Interviewer: The target is a bacterial hydrogenase maturation protease, and the binder is a 72-residue minibinder.

Target sequence: MYHAPMTDYAPIRVLGVGNVLTSDDGLGPTVIKHLEAKYTFPEAVEIIEVGTPGLDFTPYLADAALVIVLDAVRAKDAPGSVRIWRDEELLKAPPVARTSPHEPGLREALMATELTDSSPGNIVLIGVVPETLEAGTGLSSTVNAAVSEVEALVLNELENLGEAAIPRSEPQEPDLWWL

Starting design: MDEIEENLFRLLVQLSEVSNELDDELQELRDANEDDEDGDGTDELYEASIEFQEVIKAVARRLHELNRRRAQ

The two are predicted to dock like this:
């Protein structure tokens, strides 16, 4: 039992993963920017554009109450499809060894947190199947069409934990700096 | 929009493409040495290439921020 100061709660992290200079691999960061433009978030919620963390992905997972990972993922579904993996689903049937060409698999990072007894309380991967991973900026129209659905899924996860996002009275332009 | 700044951004995207190719080759090298012959340094080399990719994006972001400030 603990008596917490206001910063003693385990964080909730929403991670936008991917390289914005590689077309649909910019899905995660794009959703993050749209969320930041439309909402503010409770103090316990961290919205993070992670980029391509390489082998340093583990610290983003450690000791969180919930981690929501937003990423372009390889799957057999049609481009633009949105898929969700949760907790044990992610461990038993992960999407692919690498969710993008430039990162270690999420599974490897989760295993590292288990070895150090720092696993997140829950983890959710919200993945979108890319149409293209060519060099360039901006999402294909196919993947871009999925952005609002991914936003809604993130908002729903936060609401279910009592950490609902707070709509801005005047939404801002998303900081899509790569366009 | 400044033509020089547009050219700089285009070059950064091209560098990112080359960096993606480098990362792919380094990952194959890592995979070939998966059995870890005495810490051959392939992990560190791959991490360096990932850091390079992040630097490219950081420069591109700062260039964009400079352009946005000038447009205001």
């Amino acid at each position: 039992m603990y008596h917490a100061p206001m910063t003693d709660y385990a964080p909730i992290r929403v991670l936008g993963v991917g390289n914005v200079l590689t077309s649909d691999d910019g899905l995660g960061p794009t959703v993050i920017k749209h969320l930041e433009a439309k909402y503010t978030f409770p103090e316990a919620v961290e919205i993070i554009e992670v980029g391509t963390p390489g082998l340093d992905f583990t610290p983003y997972l450690a000791d969180a109450a919930l981690v929501i990972v937003l990423d372009a993922v390889r799957a057999k579904d049609a481009p633009g499809s949105v898929r969700i993996w949760r907790d044990e689903e992610l461990l038993k049937a992960p999407p692919v060894a690498r969710t993008s060409p430039h990162e270690p698999g999420l599974r490897e990072a989760l295993m590292a947190t288990e070895l150090t007894d720092s696993s997140p309380g829950n983890i959710v991967l919200i993945g979108v199947v890319p149409e293209t991973l060519e060099a360039g900026t901006g999402l294909s129209s196919t993947v871009n069409a999925a952005v609002s659905e991914v936003e809604a899924l993130v908002l729903n996860e936060l609401e279910n934990l009592g950490e609902a996002a707070i709509p801005r009275s005047e939404p801002q332009e998303p900081d899509l700096w790569w366009l | 929009m400044d033509e020089i700044e547009e050219n700089l951004f285009r070059l950064l995207v091209q560098l990112s493409e080359v960096s993606n190719e480098l990362d792919d080759e380094l990952q194959e090298l890592r995979d070939a040495n998966e059995d870890d012959e005495d810490g051959d340094g392939t992990d560190e080399l791959y991490e360096a290439s990932i850091e390079f990719q992040e630097v490219i994006k950081a420069v591109a972001r700062r260039l964009h921020e400079l352009n946005r400030r000038r447009a205001q």

How does the binder sit?

Designer: The prediction cannot place it reliably on the target. All structures and changes in binding discussed here are computed, not measured.

Interviewer: We begin with D24N, in the binder's first helix.

Designer: D24 has no dependable contacts. The variant scores below the start and is dropped. It also lacks a settled position, so contacts cannot explain the difference.

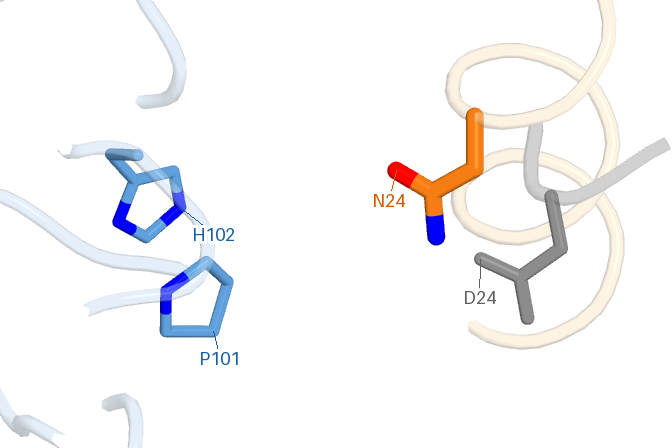
D24N near target P101 and H102, with the old side chain gray, the new one orange and target residues blue. Dashes in these pictures mark polar contacts in a single prediction; the text counts only contacts that most of the models share.

Interviewer: What about S16N/E17A, on the same helix?

Designer: Neither old residue has a reliable partner. The pair scores above the start and becomes the working design. The binder now docks: N16 hydrogen-bonds to target N19, T22 and the L21 backbone, while A17 grazes target A135. The amide may anchor that loop, though removing glutamate could also help.

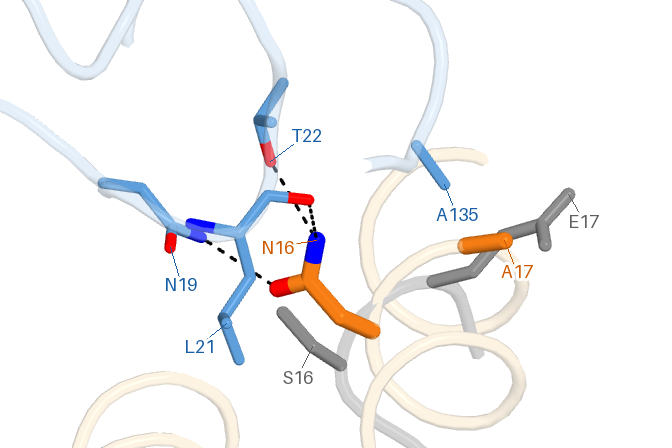
S16N/E17A with target N19, L21, T22 and A135.

Interviewer: And E54L, in the second helix?

Designer: E54 rests against target T52, hydrogen-bonding to its side chain and backbone. Leucine scores far below the working design and is discarded. The binder loses its defined placement, perhaps because this spot suits a polar tip.

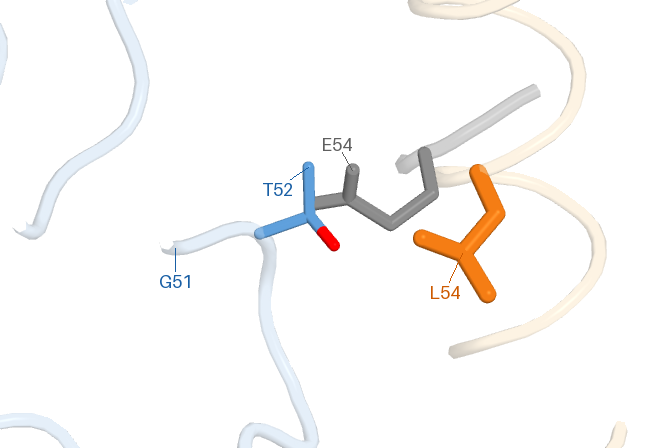
E54L with target G51 and T52.

Interviewer: A helical turn along, there's K57L.

Designer: K57 lies against target N19 and L21. This variant scores above the working design and replaces it. L57 touches target L21, G51 and W177, and binder F9 gains L21, suggesting a patch that welcomes nonpolar carbon. Binder E54 trades its T52 hydrogen bonds for one to the target's G54 backbone, so those bonds appear dispensable.

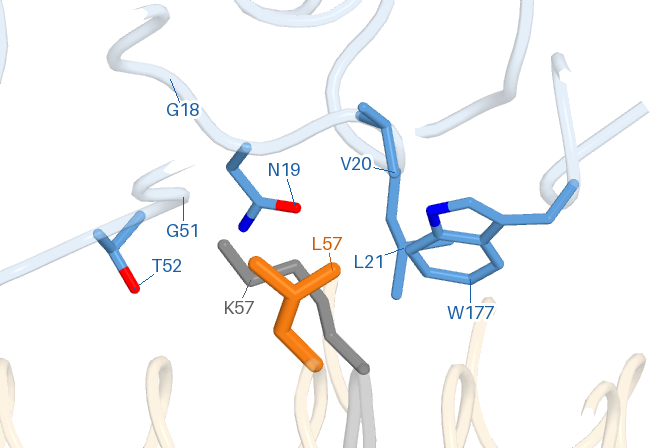
K57L with target N19, L21, G51 and W177.

Interviewer: How does E47K/R68K fare?

Designer: In the second helix, E47 touches target L55 and R68 brushes target D175. It scores about level and is not adopted. The lysines keep the same contacts, so charge at 47 seems to matter little here.

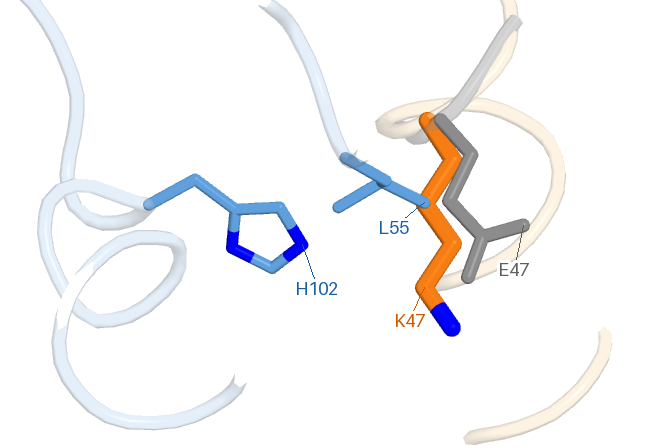
E47K with target L55 and H102.

Interviewer: Take N16G/R61K.

Designer: N16 holds the target's N19–T22 loop. R61 leans on target W177 and salt-bridges to E49, near the target's similarly charged K33. The pair scores above the working design and carries forward. K61 keeps those contacts, G16 bonds to N19 through its backbone, and binder V13 and A17 settle against target A135. Glycine may allow a closer approach, but neither edit is tested alone.

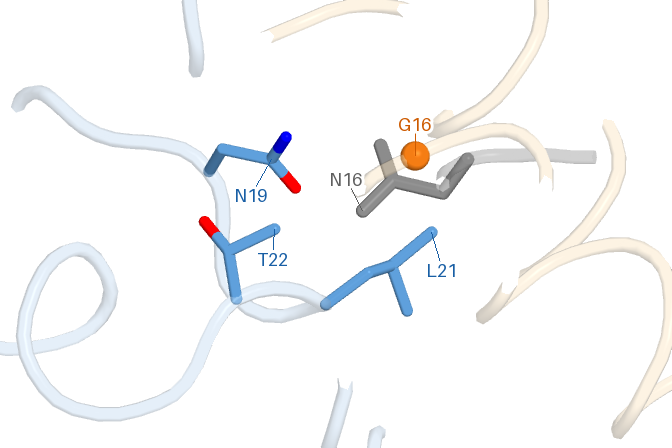
N16G with target N19, L21 and T22.

Interviewer: What happens with D24Y/L57Y?

Designer: D24 salt-bridges to target R74, and L57 contacts target N19 and L21. The variant scores far below the working design, so we leave it. Both rings find partners, Y24 hydrogen-bonding to target R74 and Y57 to E49. But the salt bridge goes, as do the bonds from binder G16 and N20 to the N19–T22 loop. The added bulk may pry that region apart.

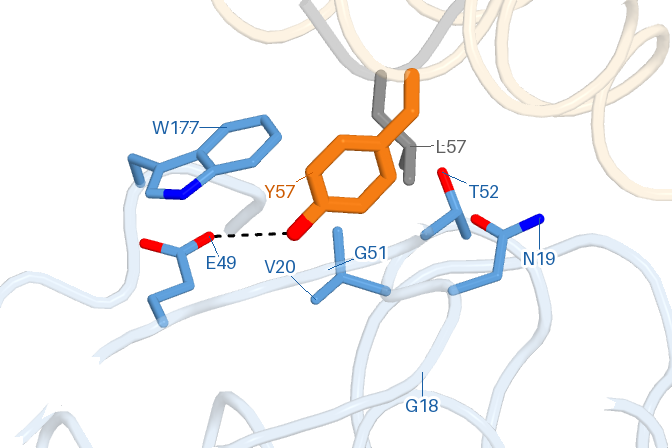
L57Y with target N19, V20, E49, T52 and W177.

Interviewer: And V13N/H64N, one edit in each helix?

Designer: V13 nestles against target A135 and G136, while H64 touches target W177 and bonds to its backbone. This scores far below the working design and is set aside. No reliable docking remains. Short polar amides plausibly cover these nonpolar surfaces poorly, though either edit could be responsible.

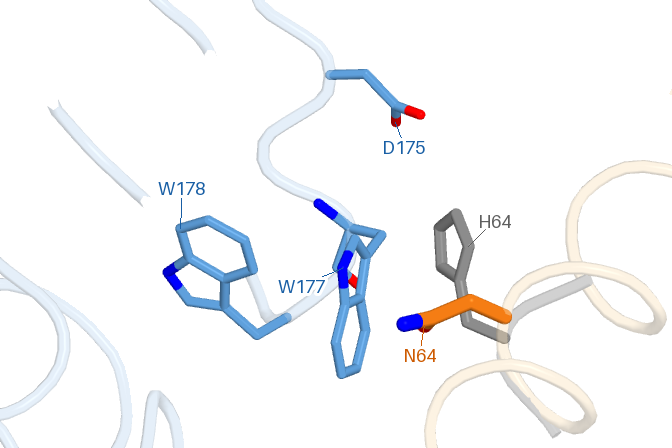
H64N laid onto the earlier design's pose, with target D175, W177 and W178.

Interviewer: What does R30F/Y46H do?

Designer: R30 forms a salt bridge with target E108, and Y46 hydrogen-bonds to the target's P101 backbone. The result is far below the working design, which stays. Neither replacement keeps steady contact, and binder Q53 loses target N19 and T52. Phenylalanine cannot pair with an acid, and histidine probably lacks tyrosine's reach.

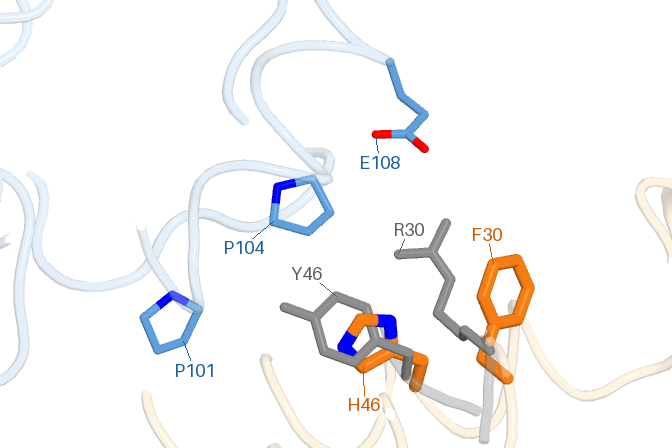
Y46H and R30F with target P101, P104 and E108.

Interviewer: Consider H64K alone.

Designer: H64 has its ring against target W177 and a bond to that residue's backbone. Lysine scores above it and joins the working design. K64 still touches W177 but bonds to the target's L179 backbone. Its long chain can probably lie along the tryptophan while the amine reaches farther.

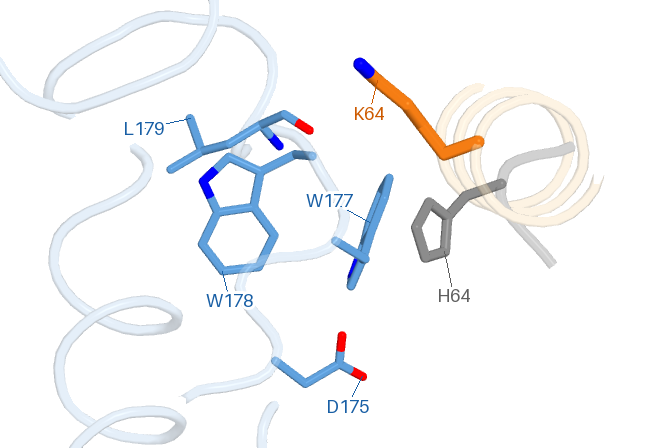
H64K with target D175, W177, W178 and L179.

Interviewer: What about D43E/E54Y/R68Q, all in the second helix?

Designer: D43 has no stable partner, E54 only skims target T52, and R68 now salt-bridges to target D175 and touches W177. Together they score far below the working design and are discarded. E43 sits near the negative target E108, Y54 adds no contact, Q68 loses both partners, and binder A60 leaves W177. Repulsion and the missing salt bridge are both plausible costs.

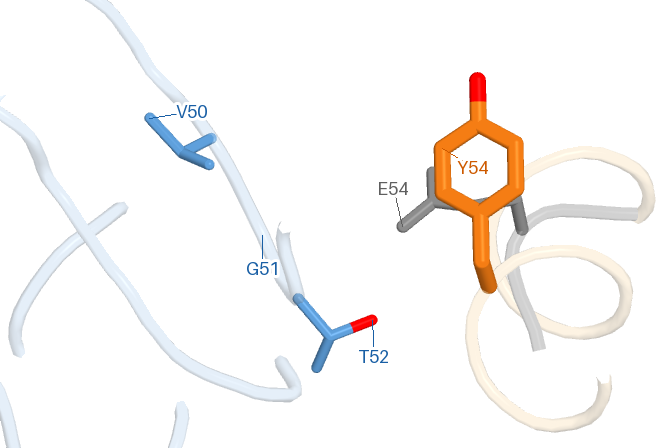
E54Y with target V50, G51 and T52.

Interviewer: Does A17G change anything?

Designer: A17 rests on target A135. The variant scores about the same, so alanine stays. G17 makes only faint contact with target T22 and A135, suggesting that the methyl contributes little.

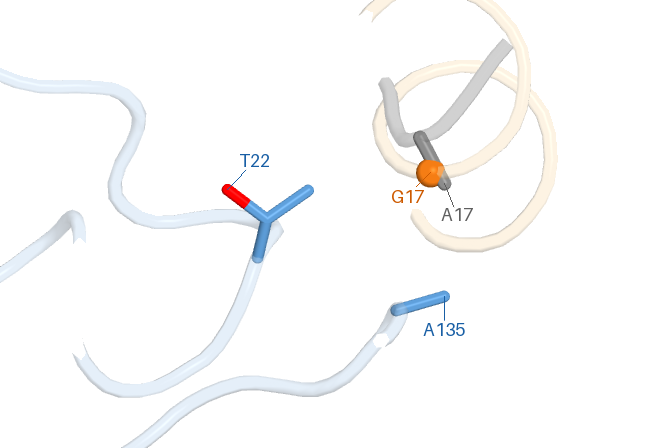
A17G with target T22 and A135.

Interviewer: How about G16N/E47Q/E54K?

Designer: G16 bonds through its backbone to target N19, E47 touches target L55, and E54 skims target T52. This combination scores above the working design and takes its place. N16 bonds to target N19 and T22, Q47 to target D56 and the L55 backbone, and K54 lies against target P53. Removing acids near D56 may help, but the credit can't be divided. Both glycine and asparagine at 16 have now featured in gains, so context may matter.

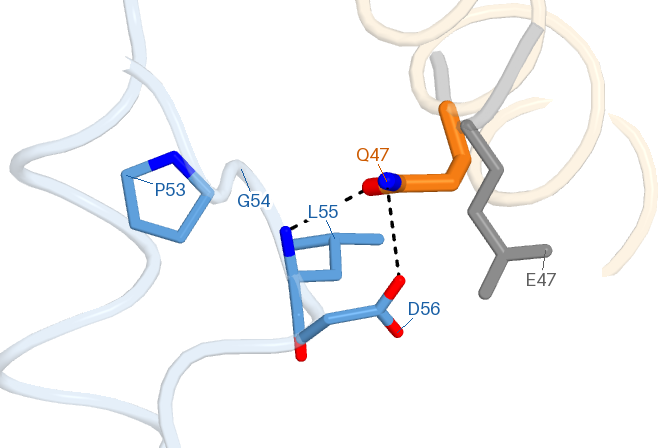
E47Q with target P53, G54, L55 and D56.

Interviewer: And S19T/Q53N?

Designer: Binder S19 has no lasting contact, while Q53 hydrogen-bonds to target N19. The pair scores far below the working design and is dropped. T19 finds no partner, N53 only grazes target N19 and T52, and binder D43 and Y46 lose target L55. The shorter amide probably cannot span the gap, though threonine may contribute.

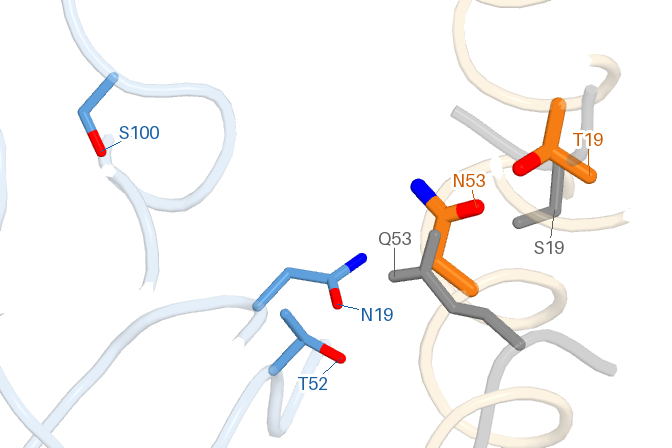
Q53N and S19T with target N19, T52 and S100.

Interviewer: What if the pair is V13I/Q53N?

Designer: V13 touches target A135, and Q53 has its bond to target N19. This scores below the working design and is not kept. I13 adds target G136, while N53 bonds to target T52 instead. Both Q53N variants lose the N19 bond and fall behind, which suggests that glutamine's length matters.

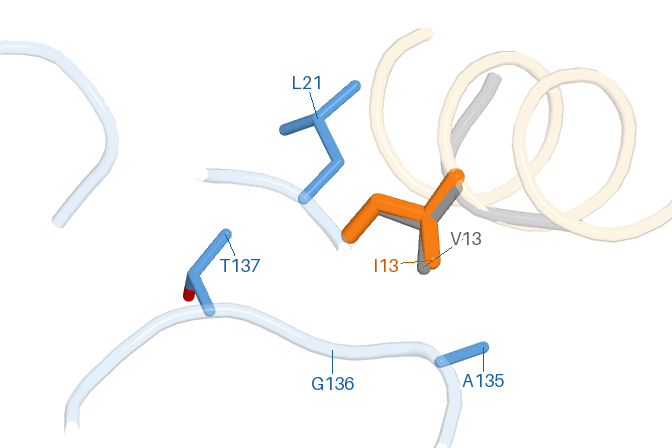
V13I with target L21, A135, G136 and T137.

Interviewer: What comes of E28D?

Designer: E28, in the first helix, has no consistent partner. The variant scores roughly level, and glutamate remains. D28 gains a salt bridge to target R98, which binder Q27 now touches too. These contacts bring no evident benefit, perhaps because water competes for the charges.

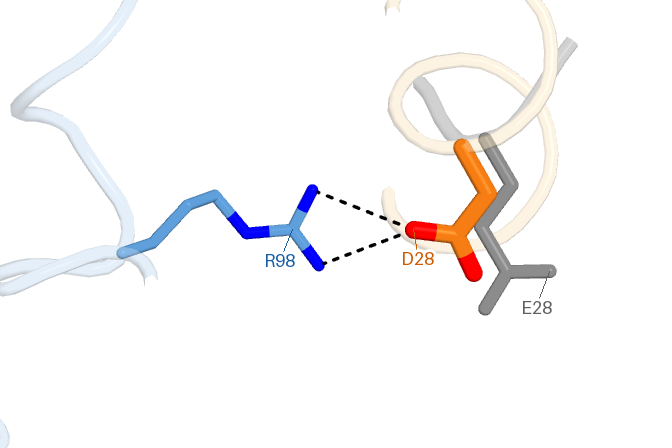
E28D with target R98.

Interviewer: And N16Q/R30N?

Designer: N16 bonds to target N19 and T22, while R30 touches target L55 and pairs with E108. It scores below the working design, which stands. The binder shifts: Q16 keeps only its N19 hydrogen bond, N30 moves to target H102, and binder N20 releases T22. Losing the salt bridge and the T22 bonds likely outweighs the new contacts.

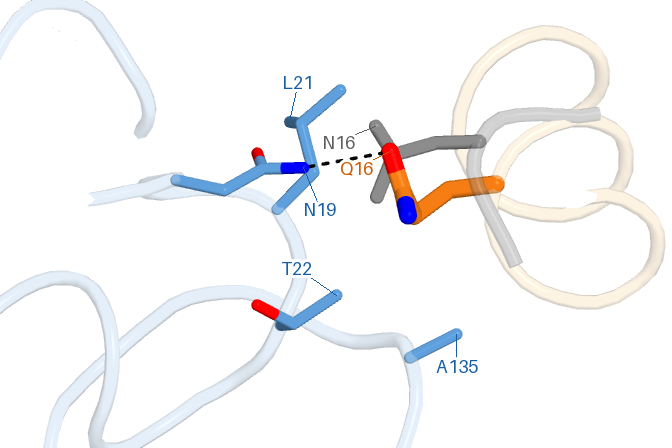
N16Q with target N19, L21, T22 and A135.

Interviewer: Which design is best overall?

Designer: The one that carries N16, A17, Q47, K54, L57, K61 and K64 as its changes. It scores far above the start, with a confidently predicted interface.

Final design: MDEIEENLFRLLVQLNAVSNELDDELQELRDANEDDEDGDGTDELYQASIEFQKVILAVAKRLKELNRRRAQ

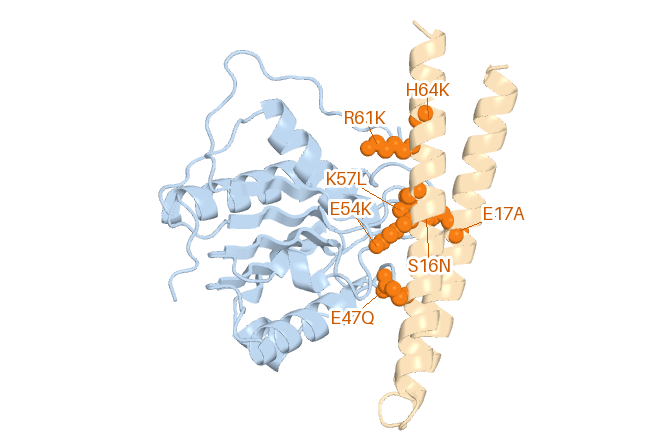
The final complex, with the target pale blue, the binder pale orange and side chains that differ from the start as orange spheres.

Interviewer: So what does this target want from a binder?

Designer: The predictions favor two helices meeting mostly loops. Around the target's N19–T22 loop, they favor hydrogen-bonding amides at binder N16, N20 and Q53, with nonpolar F9 and L57 against target L21 and V13 against A135. Binder A60, K61 and K64 cover target W177, and R68 pairs with D175.

Along the target's P53–D56 stretch, they favor long polar side chains such as binder Q47 and K54. Nearby, binder Y46 reaches the target's P101 backbone and R30 pairs with E108.

They disfavor leucine at 54. With less certainty, since the edits come in groups, they also disfavor shortening Q53, removing the charge at 30 or 68, tyrosines at 24 and 57, and asparagines at 13 and 64.